# A helical minibinder against a DUF4406 domain-containing protein

A tryptophan on a target helix marks one end of this binding site, which continues across hydrophobic side chains and arginines to the start of the target's chain. The target is a DUF4406 domain-containing protein, and the binder is a 92-residue design that meets it with two helices. All structures and outcomes here are computed predictions, untested by experiment.

Target sequence: MTIKTIPLPRVSLYLAGPITGNPDYKEQFEAAAKMMRWSGYDAFNPAKTLPKYTPQTQARHNRKPYILPEPTWHDWMRAALAALGRVDGVALLDGWADSTGARWEERIAREVLALPVLPVTGWIELGGLLP

Starting binder: SEEKEEEEEELERRLDRAAERWSVYRRGVREYQRSVAAAAAAASSSSSSSAAAAAEAEEEEEAHEREYGRLMRMKQSILDELVEVLSRLSRL

Backbone model:
């Protein structure tokens, strides 16, 4: 029987950056996620994970047989806010200030949810710790 | 326009209230976590086993389950409010 250790919980970070109008967003977010993980954090990549939490994804999981409407902005924001309520901080990707969605995420995380919000480089300097 | 400015001001007040509610929620989570940790520490240090002790432990576990449910409902209510407020602010 193999003895397994339970890993200590890592500080988790939501990645906020430009998706709309950014054709390289999948690569940018994945690269940032890798940098955060190498620095000792868990990374929540919304470009990869948020589609799993929309009503359309949940209906498909429950085997709904009819055509569902596309997720609305409200559906996406609901999923994003649910994720922000579960993380320990926000990592800002280059270009975030030009992104309406990322600006909202930065503001809500900082002003409402009281989460630390730093650029990716700031988290790298902290090396897995909170500020 | 003056109507948009008044709507924006009201939505900003709702954001401020959501932040206050979030602070209350976060304090509740911390108190819940302390209570759960204290119960776990007490259980691990006790060598006594009786029907009264078992019933007391079950009542405490049920209380923790109720408090967890209350906290999750509070969390969801705050997040729902934020979605509504942000949806409206984004359209101004």
């Amino acid at each position: 029987m193999t003895i397994k250790t339970i890993p200590l919980p890592r500080v988790s970070l939501y990645l906020a950056g430009p998706i709309t109008g950014n054709p390289d967003y999948k690569e940018q977010f994945e690269a940032a996620a890798k940098m955060m993980r190498w620095s000792g954090y868990d990374a929540f990549n919304p470009a990869k994970t948020l589609p799993k939490y929309t009503p359309q994804t949940q209906a498909r999981h429950n085997r709904k047989p009819y055509i569902l409407p596309e997720p609305t902005w409200h559906d996406w924001m609901r999923a994003a806010l649910a994720a922000l309520g579960r993380v320990d901080g926000v990592a800002l990707l280059d270009g975030w200030a030009d992104s309406t969605g990322a600006r909202w995420e930065e503001r809500i995380a900082r002003e409402v949810l009281a989460l630390p919000v730093l650029p990716v480089t700031g988290w790298i300097e902290l090396g897995g710790l909170l500020p | 326009s003056e109507e948009k400015e008044e709507e924006e001001e009201e939505l900003e007040r709702r954001l401020d209230r959501a932040a206050e509610r979030w602070s209350v929620y976060r304090r509740g989570v911390r108190e819940y976590q302390r209570s759960v940790a204290a119960a776990a520490a007490a259980a691990s240090s006790s060598s006594s086993s009786s029907a009264a002790a078992a019933a007391e432990a079950e009542e405490e576990e049920e209380a923790h389950e109720r408090e967890y449910g209350r906290l999750m409902r509070m969390k969801q209510s705050i997040l729902d409010e934020l979605v509504e407020v942000l949806s409206r602010l984004s359209r101004l």

Each round makes replacements in the binder and compares the variant with the baseline, the best design so far.

## The hydrophobic face and its flanking arginines

Binder Trp22 packs against target Gly85 and Leu113 and hydrogen-bonds to the Leu113 backbone, while binder Val83 rests on target His74, Arg78 and Leu81. Does Trp22→Tyr/Val83→Ile strengthen binding? No, predicted binding is far weaker. The variant has no reliable pose, so its contacts are unknown. Tyrosine may be unable to reproduce the indole's reach and hydrogen bond, but either replacement could be responsible.

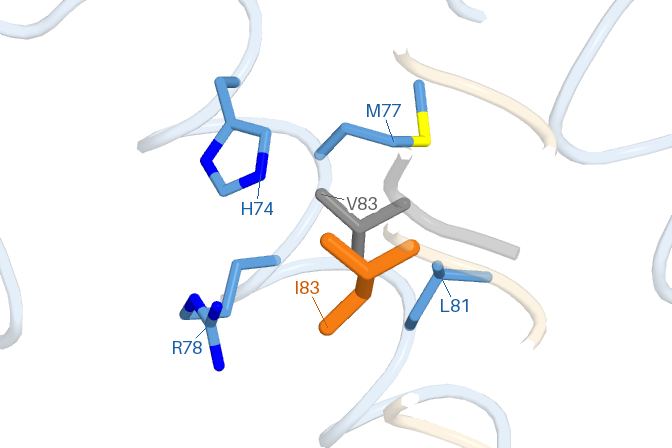
Val83→Ile beside target His74, Arg78 and Leu81, with the old side chain gray, the new one orange and target residues blue. Each close-up shows one of several predicted models, with close polar atoms joined by dashes; the text follows the consensus of the predictions, so the two can differ.

Binder Glu12 forms a salt bridge with target Arg107, and binder Leu86 lies against target Met77, Leu81, Trp104 and Ile108. What does Glu12→Val/Leu86→Phe do to binding? It impairs predicted binding severely, leaving no dependable pose. Valine cannot pair with a charge, and phenylalanine may crowd the hydrophobic patch.

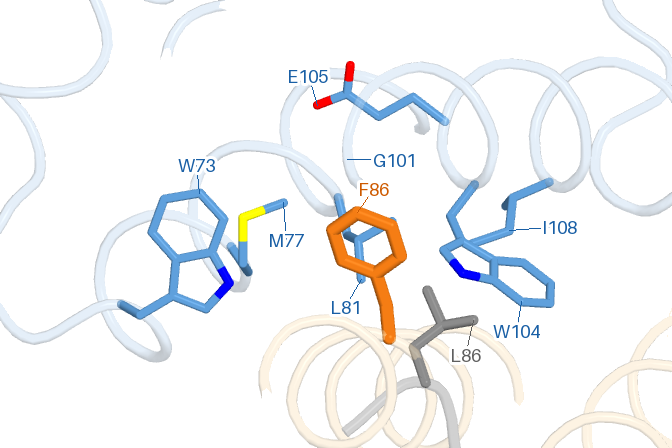
Leu86→Phe among target Trp73, Met77, Leu81, Trp104 and Ile108.

Binder Ala18 only grazes target Val112, whereas Leu86 sits in that hydrophobic patch. Is Ala18→Leu/Leu86→Gln harmful or helpful? It is predicted to be very harmful, and the placement is uncertain. Burying a polar amide among nonpolar groups is a plausible cost, though the larger residue at 18 may contribute.

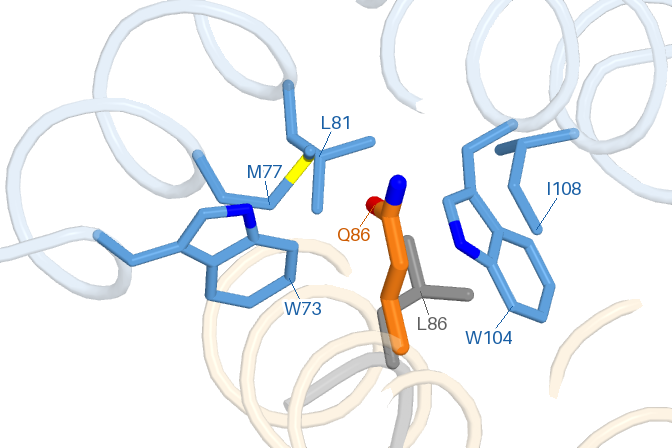
Leu86→Gln, overlaid on the baseline pose, near target Met77, Leu81, Trp104 and Ile108.

Binder Asp80 makes a salt bridge with target Arg78, and Trp22 meets target Gly85 and Leu113. Would Trp22→Tyr/Asp80→Tyr make the binder worse or better? Far worse, in the prediction, with no trustworthy pose. Tyr22 has now fared badly with different partners, which casts suspicion on it, although removing the Asp80 charge could also matter.

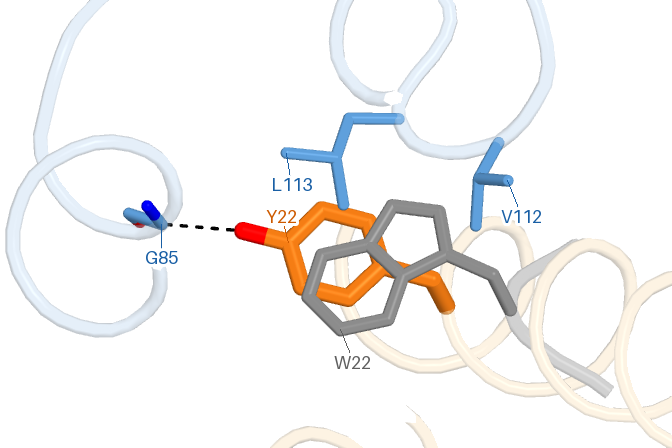
Trp22→Tyr beside target Gly85, Val112 and Leu113.

Binder Ser87 touches target Trp73, and Glu12 pairs with target Arg107. How is binding affected by Glu12→Arg/Ser87→Tyr? Very negatively, as modelled, and no pose is convincing. Arginine at 12 would face a like charge, and tyrosine may need more room than serine leaves. The starting design remains the baseline.

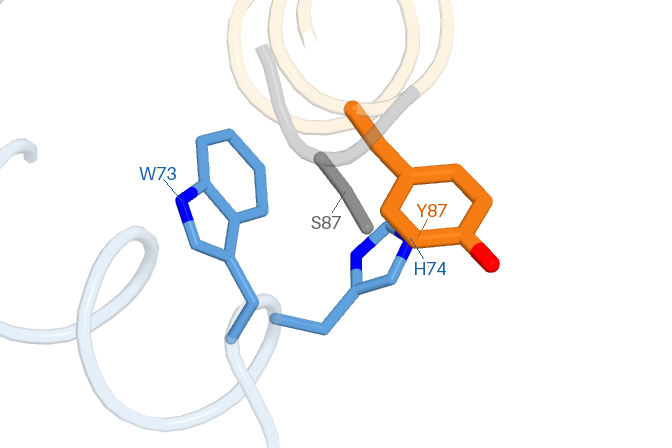
Ser87→Tyr near target Trp73 and His74.

## Around target Trp104 and Val112

Binder Leu86 contacts target Met77, Leu81, Trp104 and Ile108, and binder Leu89 also leans on Trp104. Does Leu86→Val/Leu89→Tyr strengthen binding? Yes, predicted binding is stronger, and both replacements enter the baseline. Val86 keeps the other contacts but trades target Leu81 for Trp73, Tyr89 packs on Trp104, and binder Leu82 gains target Ile108. A shorter side chain may let the helix settle more snugly, and an aromatic neighbour may suit the tryptophan, but their shares cannot be separated.

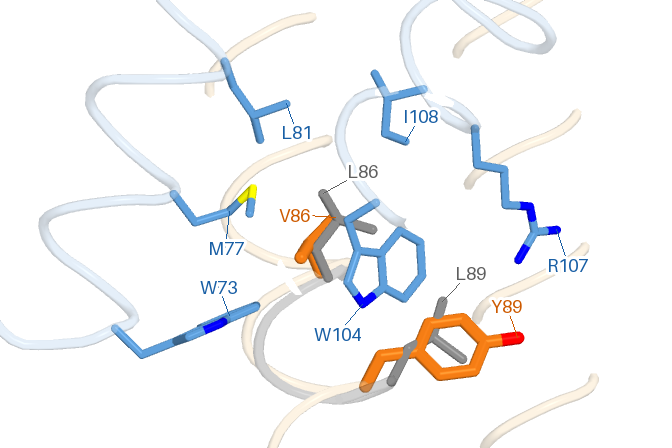
Leu86→Val/Leu89→Tyr with target Trp73, Met77, Trp104 and Ile108.

Binder Ala19 packs on target Val112, near the bridge between Glu12 and target Arg107. What is the effect of Glu12→Gln/Ala19→Val? It sharply impairs predicted binding. Gln12 still hydrogen-bonds to Arg107 and Val19 still meets Val112, so the contacts explain little. A neutral amide may be a poor substitute for the charge, or valine may be too bulky here.

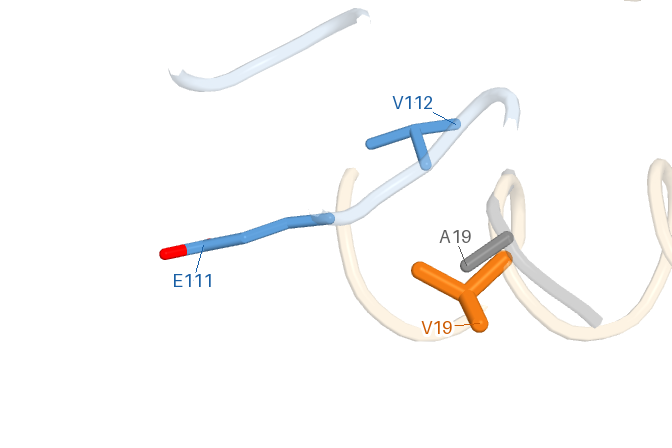
Ala19→Val beside target Glu111 and Val112.

Binder Leu82 covers target Ile108 and Val112, the latter also brushed by binder Ala18. Is Ala18→Ile/Leu82→Gly harmful or helpful? The prediction is very harmful, with no reliable pose. Glycine removes the hydrophobic side chain and tends to destabilize helices, though a bulkier residue at 18 is again a possible contributor.

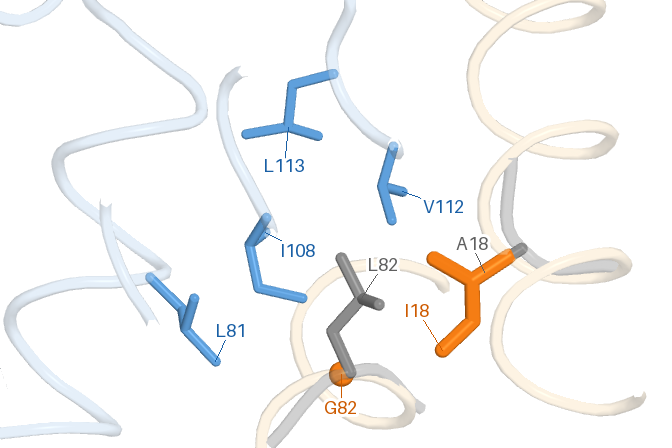
Ala18→Ile/Leu82→Gly, overlaid on the baseline pose, near target Leu81, Ile108, Val112 and Leu113.

## Around target Gly85

Binder Lys75 lies against target Gly85 and hydrogen-bonds to its backbone, while Leu82 contacts target Ile108 and Val112. Would Lys75→Leu/Leu82→Gly make binding worse or better? Far worse, as computed. The binder shifts: Leu75 only skims target Val11 and Asp88, Gly82 skims target Leu126, and binder Ala19 leaves target Val112. Gly82 is common to this round and the previous one, suggesting that the leucine helps hold the binder in place.

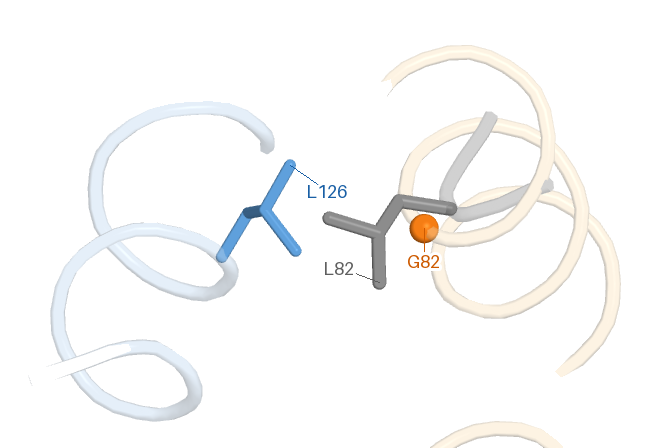
Leu82→Gly near target Leu126, with the baseline binder overlaid on the variant's pose.

Binder Leu15 lightly touches target Trp104, Arg107, Ile108 and Val112, and Lys75 meets target Gly85. How is binding affected by Leu15→Ile/Lys75→Phe? Positively, in the prediction, and both replacements join the baseline. Phe75 gives up the hydrogen bond but spreads across target Ala82, Gly85 and Arg86, while Ile15 remains peripheral.

Binder Trp22 gains target Val112, and binder Val29 reaches target Ile3. Against that, binder Val83 loses target Leu81, and Glu12 nears the like-charged target Glu111. A flat ring plausibly suits the surface left open by alanine and glycine, although Ile15 may share the credit.

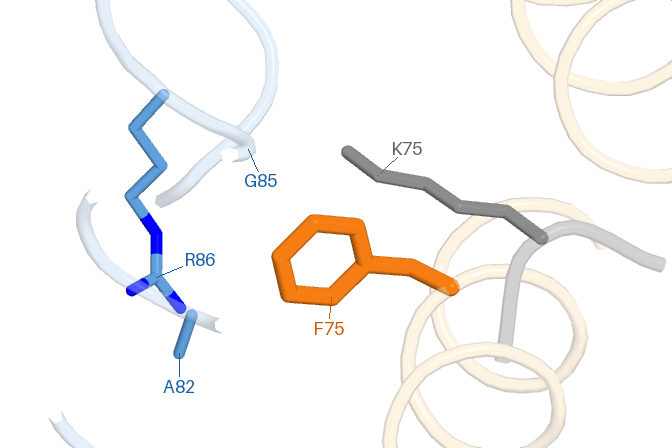
Lys75→Phe beside target Ala82, Gly85 and Arg86.

Binder Phe75 rests on that surface, and Val86 now sits between target Trp73 and Trp104. Does Phe75→Tyr/Val86→Ile strengthen binding? No, predicted binding stays about the same, so the baseline stands. Tyr75 retains target Gly85 and hydrogen-bonds to the Ala82 backbone, while Ile86 packs on target Met77 and Trp104. Binder Gln33 loses its hydrogen bond to the target Lys4 backbone. These conservative replacements seem to exchange contacts of similar value.

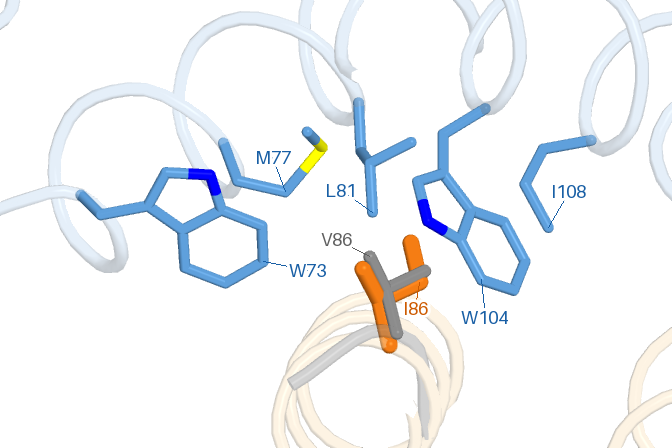
Val86→Ile among target Trp73, Met77, Trp104 and Ile108.

## Along the binder's second helix

Binder Tyr68 packs on target Ile3, and Tyr89 on target Trp104. What does Tyr68→Phe/Tyr89→Lys do to binding? It has little predicted effect, and neither replacement is kept. Phe68 has no steady target contact, and binder Val29 and Gln33 let go of the target's N-terminal stretch. Lys89 still packs on Trp104, despite lying near target Arg107. Binder Ser90 gains a hydrogen bond to Trp104, and Val86 gains target Ile108. Lysine's long hydrocarbon stem may stand in for the ring.

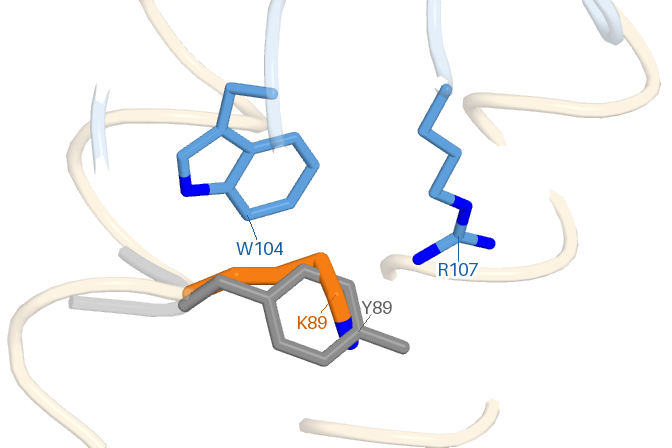
Tyr89→Lys beside target Trp104 and Arg107.

Binder Ala54 makes no lasting target contact, and Val83 touches target His74 and Arg78. Is Ala54→Gln/Val83→Leu harmful or helpful? Neither: the prediction is roughly neutral, and the baseline is unchanged. Gln54 also stays clear of the target. Leu83 adds target Met77 and Leu81, but binder Leu82 loses target Ile108 and Ser87 loses target Trp73. Extra reach at one position may be paid for by its neighbours.

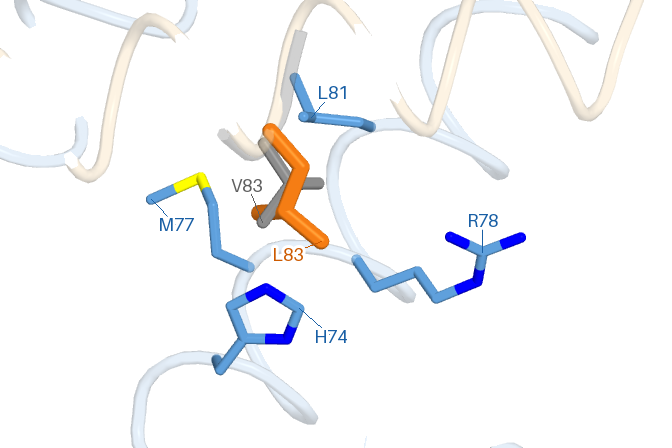
Val83→Leu among target His74, Met77, Arg78 and Leu81.

Binder Tyr68 meets target Ile3, and Val86 lies against target Trp73 and Trp104. Would Tyr68→Phe/Val86→Phe make the binder worse or better? Worse, as modelled. Phe86 packs on target Met77 and Trp104, while binder Phe68, Val29, Gln33 and Leu71 all lose contacts with the target's N-terminal stretch. Because Phe68 was tolerated alongside Lys89, the ring at 86 is the likelier cause, perhaps by wedging the helix outward.

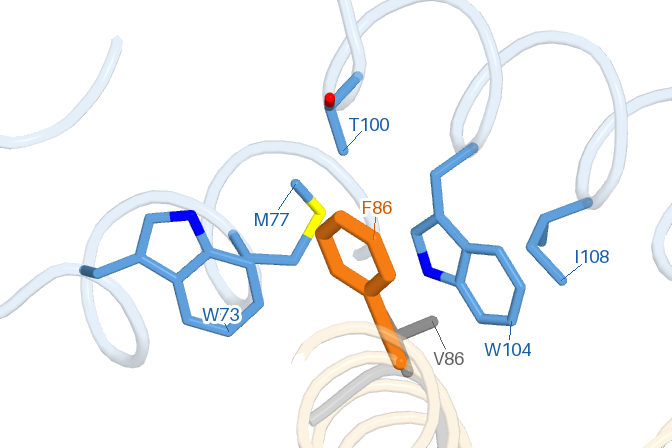
Val86→Phe near target Trp73, Met77, Trp104 and Ile108.

Binder Asp80 pairs with target Arg78, and Val86 contacts both target tryptophans, Trp73 and Trp104. How is binding affected by Asp80→Gln/Val86→Ile? Hardly at all, in the prediction, so the baseline stays. Gln80 hydrogen-bonds to Arg78, and Ile86 adds target Met77. Binder Tyr68 gains hydrogen bonds to the backbone of target Met1 and Ile3, Ser87 swaps target Trp73 for a hydrogen bond to His74, and Phe75 loses target Arg86. A neutral polar partner appears sufficient for Arg78 in this setting.

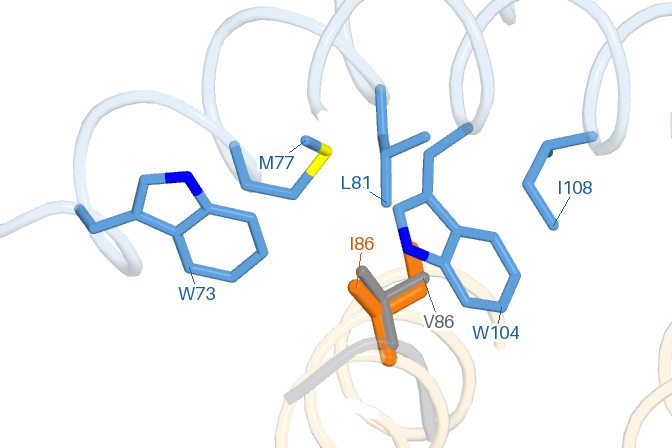
Val86→Ile with target Trp73, Met77, Leu81 and Trp104.

Binder Gln76 hydrogen-bonds to target Arg78, while Ser90 has no persistent target contact in the baseline. Does Gln76→His/Ser90→Arg strengthen binding? No, predicted binding is about the same, and the pair is not carried forward. His76 only brushes target Arg86. Arg90 packs on target Trp73, which binder Ser87 releases. These edge contacts may be minor, or their changes may cancel.

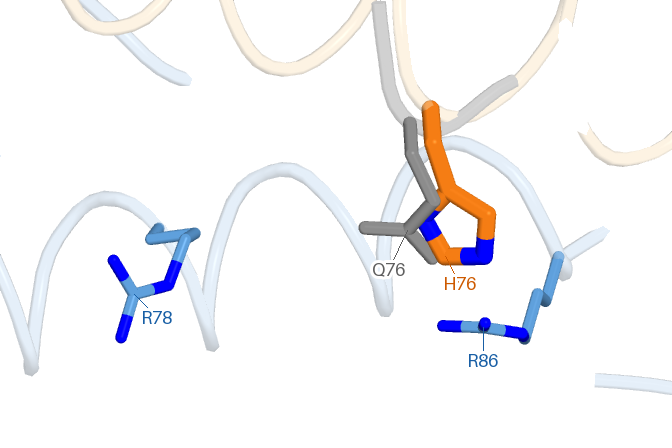
Gln76→His near target Arg78 and Arg86.

## What this target wants from a binder

The best design carries Leu15→Ile/Lys75→Phe/Leu86→Val/Leu89→Tyr. It has a confidently modelled interface and is predicted to bind far better than the start.

Final binder: SEEKEEEEEELERRIDRAAERWSVYRRGVREYQRSVAAAAAAASSSSSSSAAAAAEAEEEEEAHEREYGRLMRMFQSILDELVEVVSRYSRL

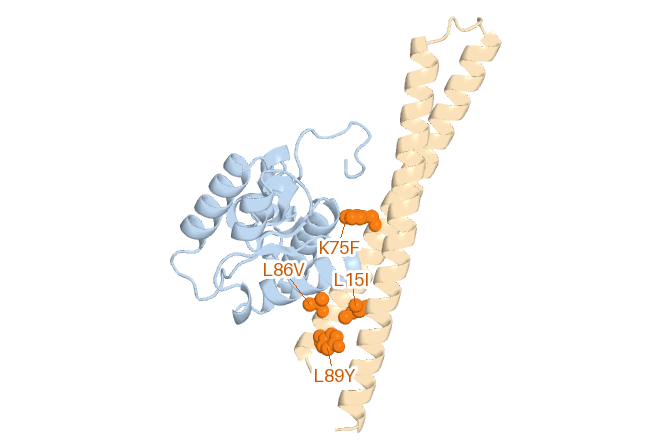
The final complex, with the target pale blue, the binder pale orange and the side chains that differ from the start as orange spheres.

Every round changes a pair of residues, so preferences at single positions are inferences. The predictions favor a compact hydrophobic side chain, valine or isoleucine, at binder position 86 against target Trp104, and an aromatic ring at 75 over target Gly85. They favor keeping binder Trp22 against target Gly85 and Leu113, Leu82 against target Ile108 and Val112, and Glu12 opposite target Arg107. Binder Val29, Tyr32, Tyr68, Leu71 and Met72 extend the modelled interface by packing around target Ile3.

There is more latitude at binder 83 (valine or leucine), 89 (tyrosine or lysine) and 80 (aspartate or glutamine). The predictions argue against phenylalanine or glutamine at 86, glycine at 82, tyrosine at 22 and loss of the negative charge at 12, and they give no support for enlarging the alanines at 18 and 19.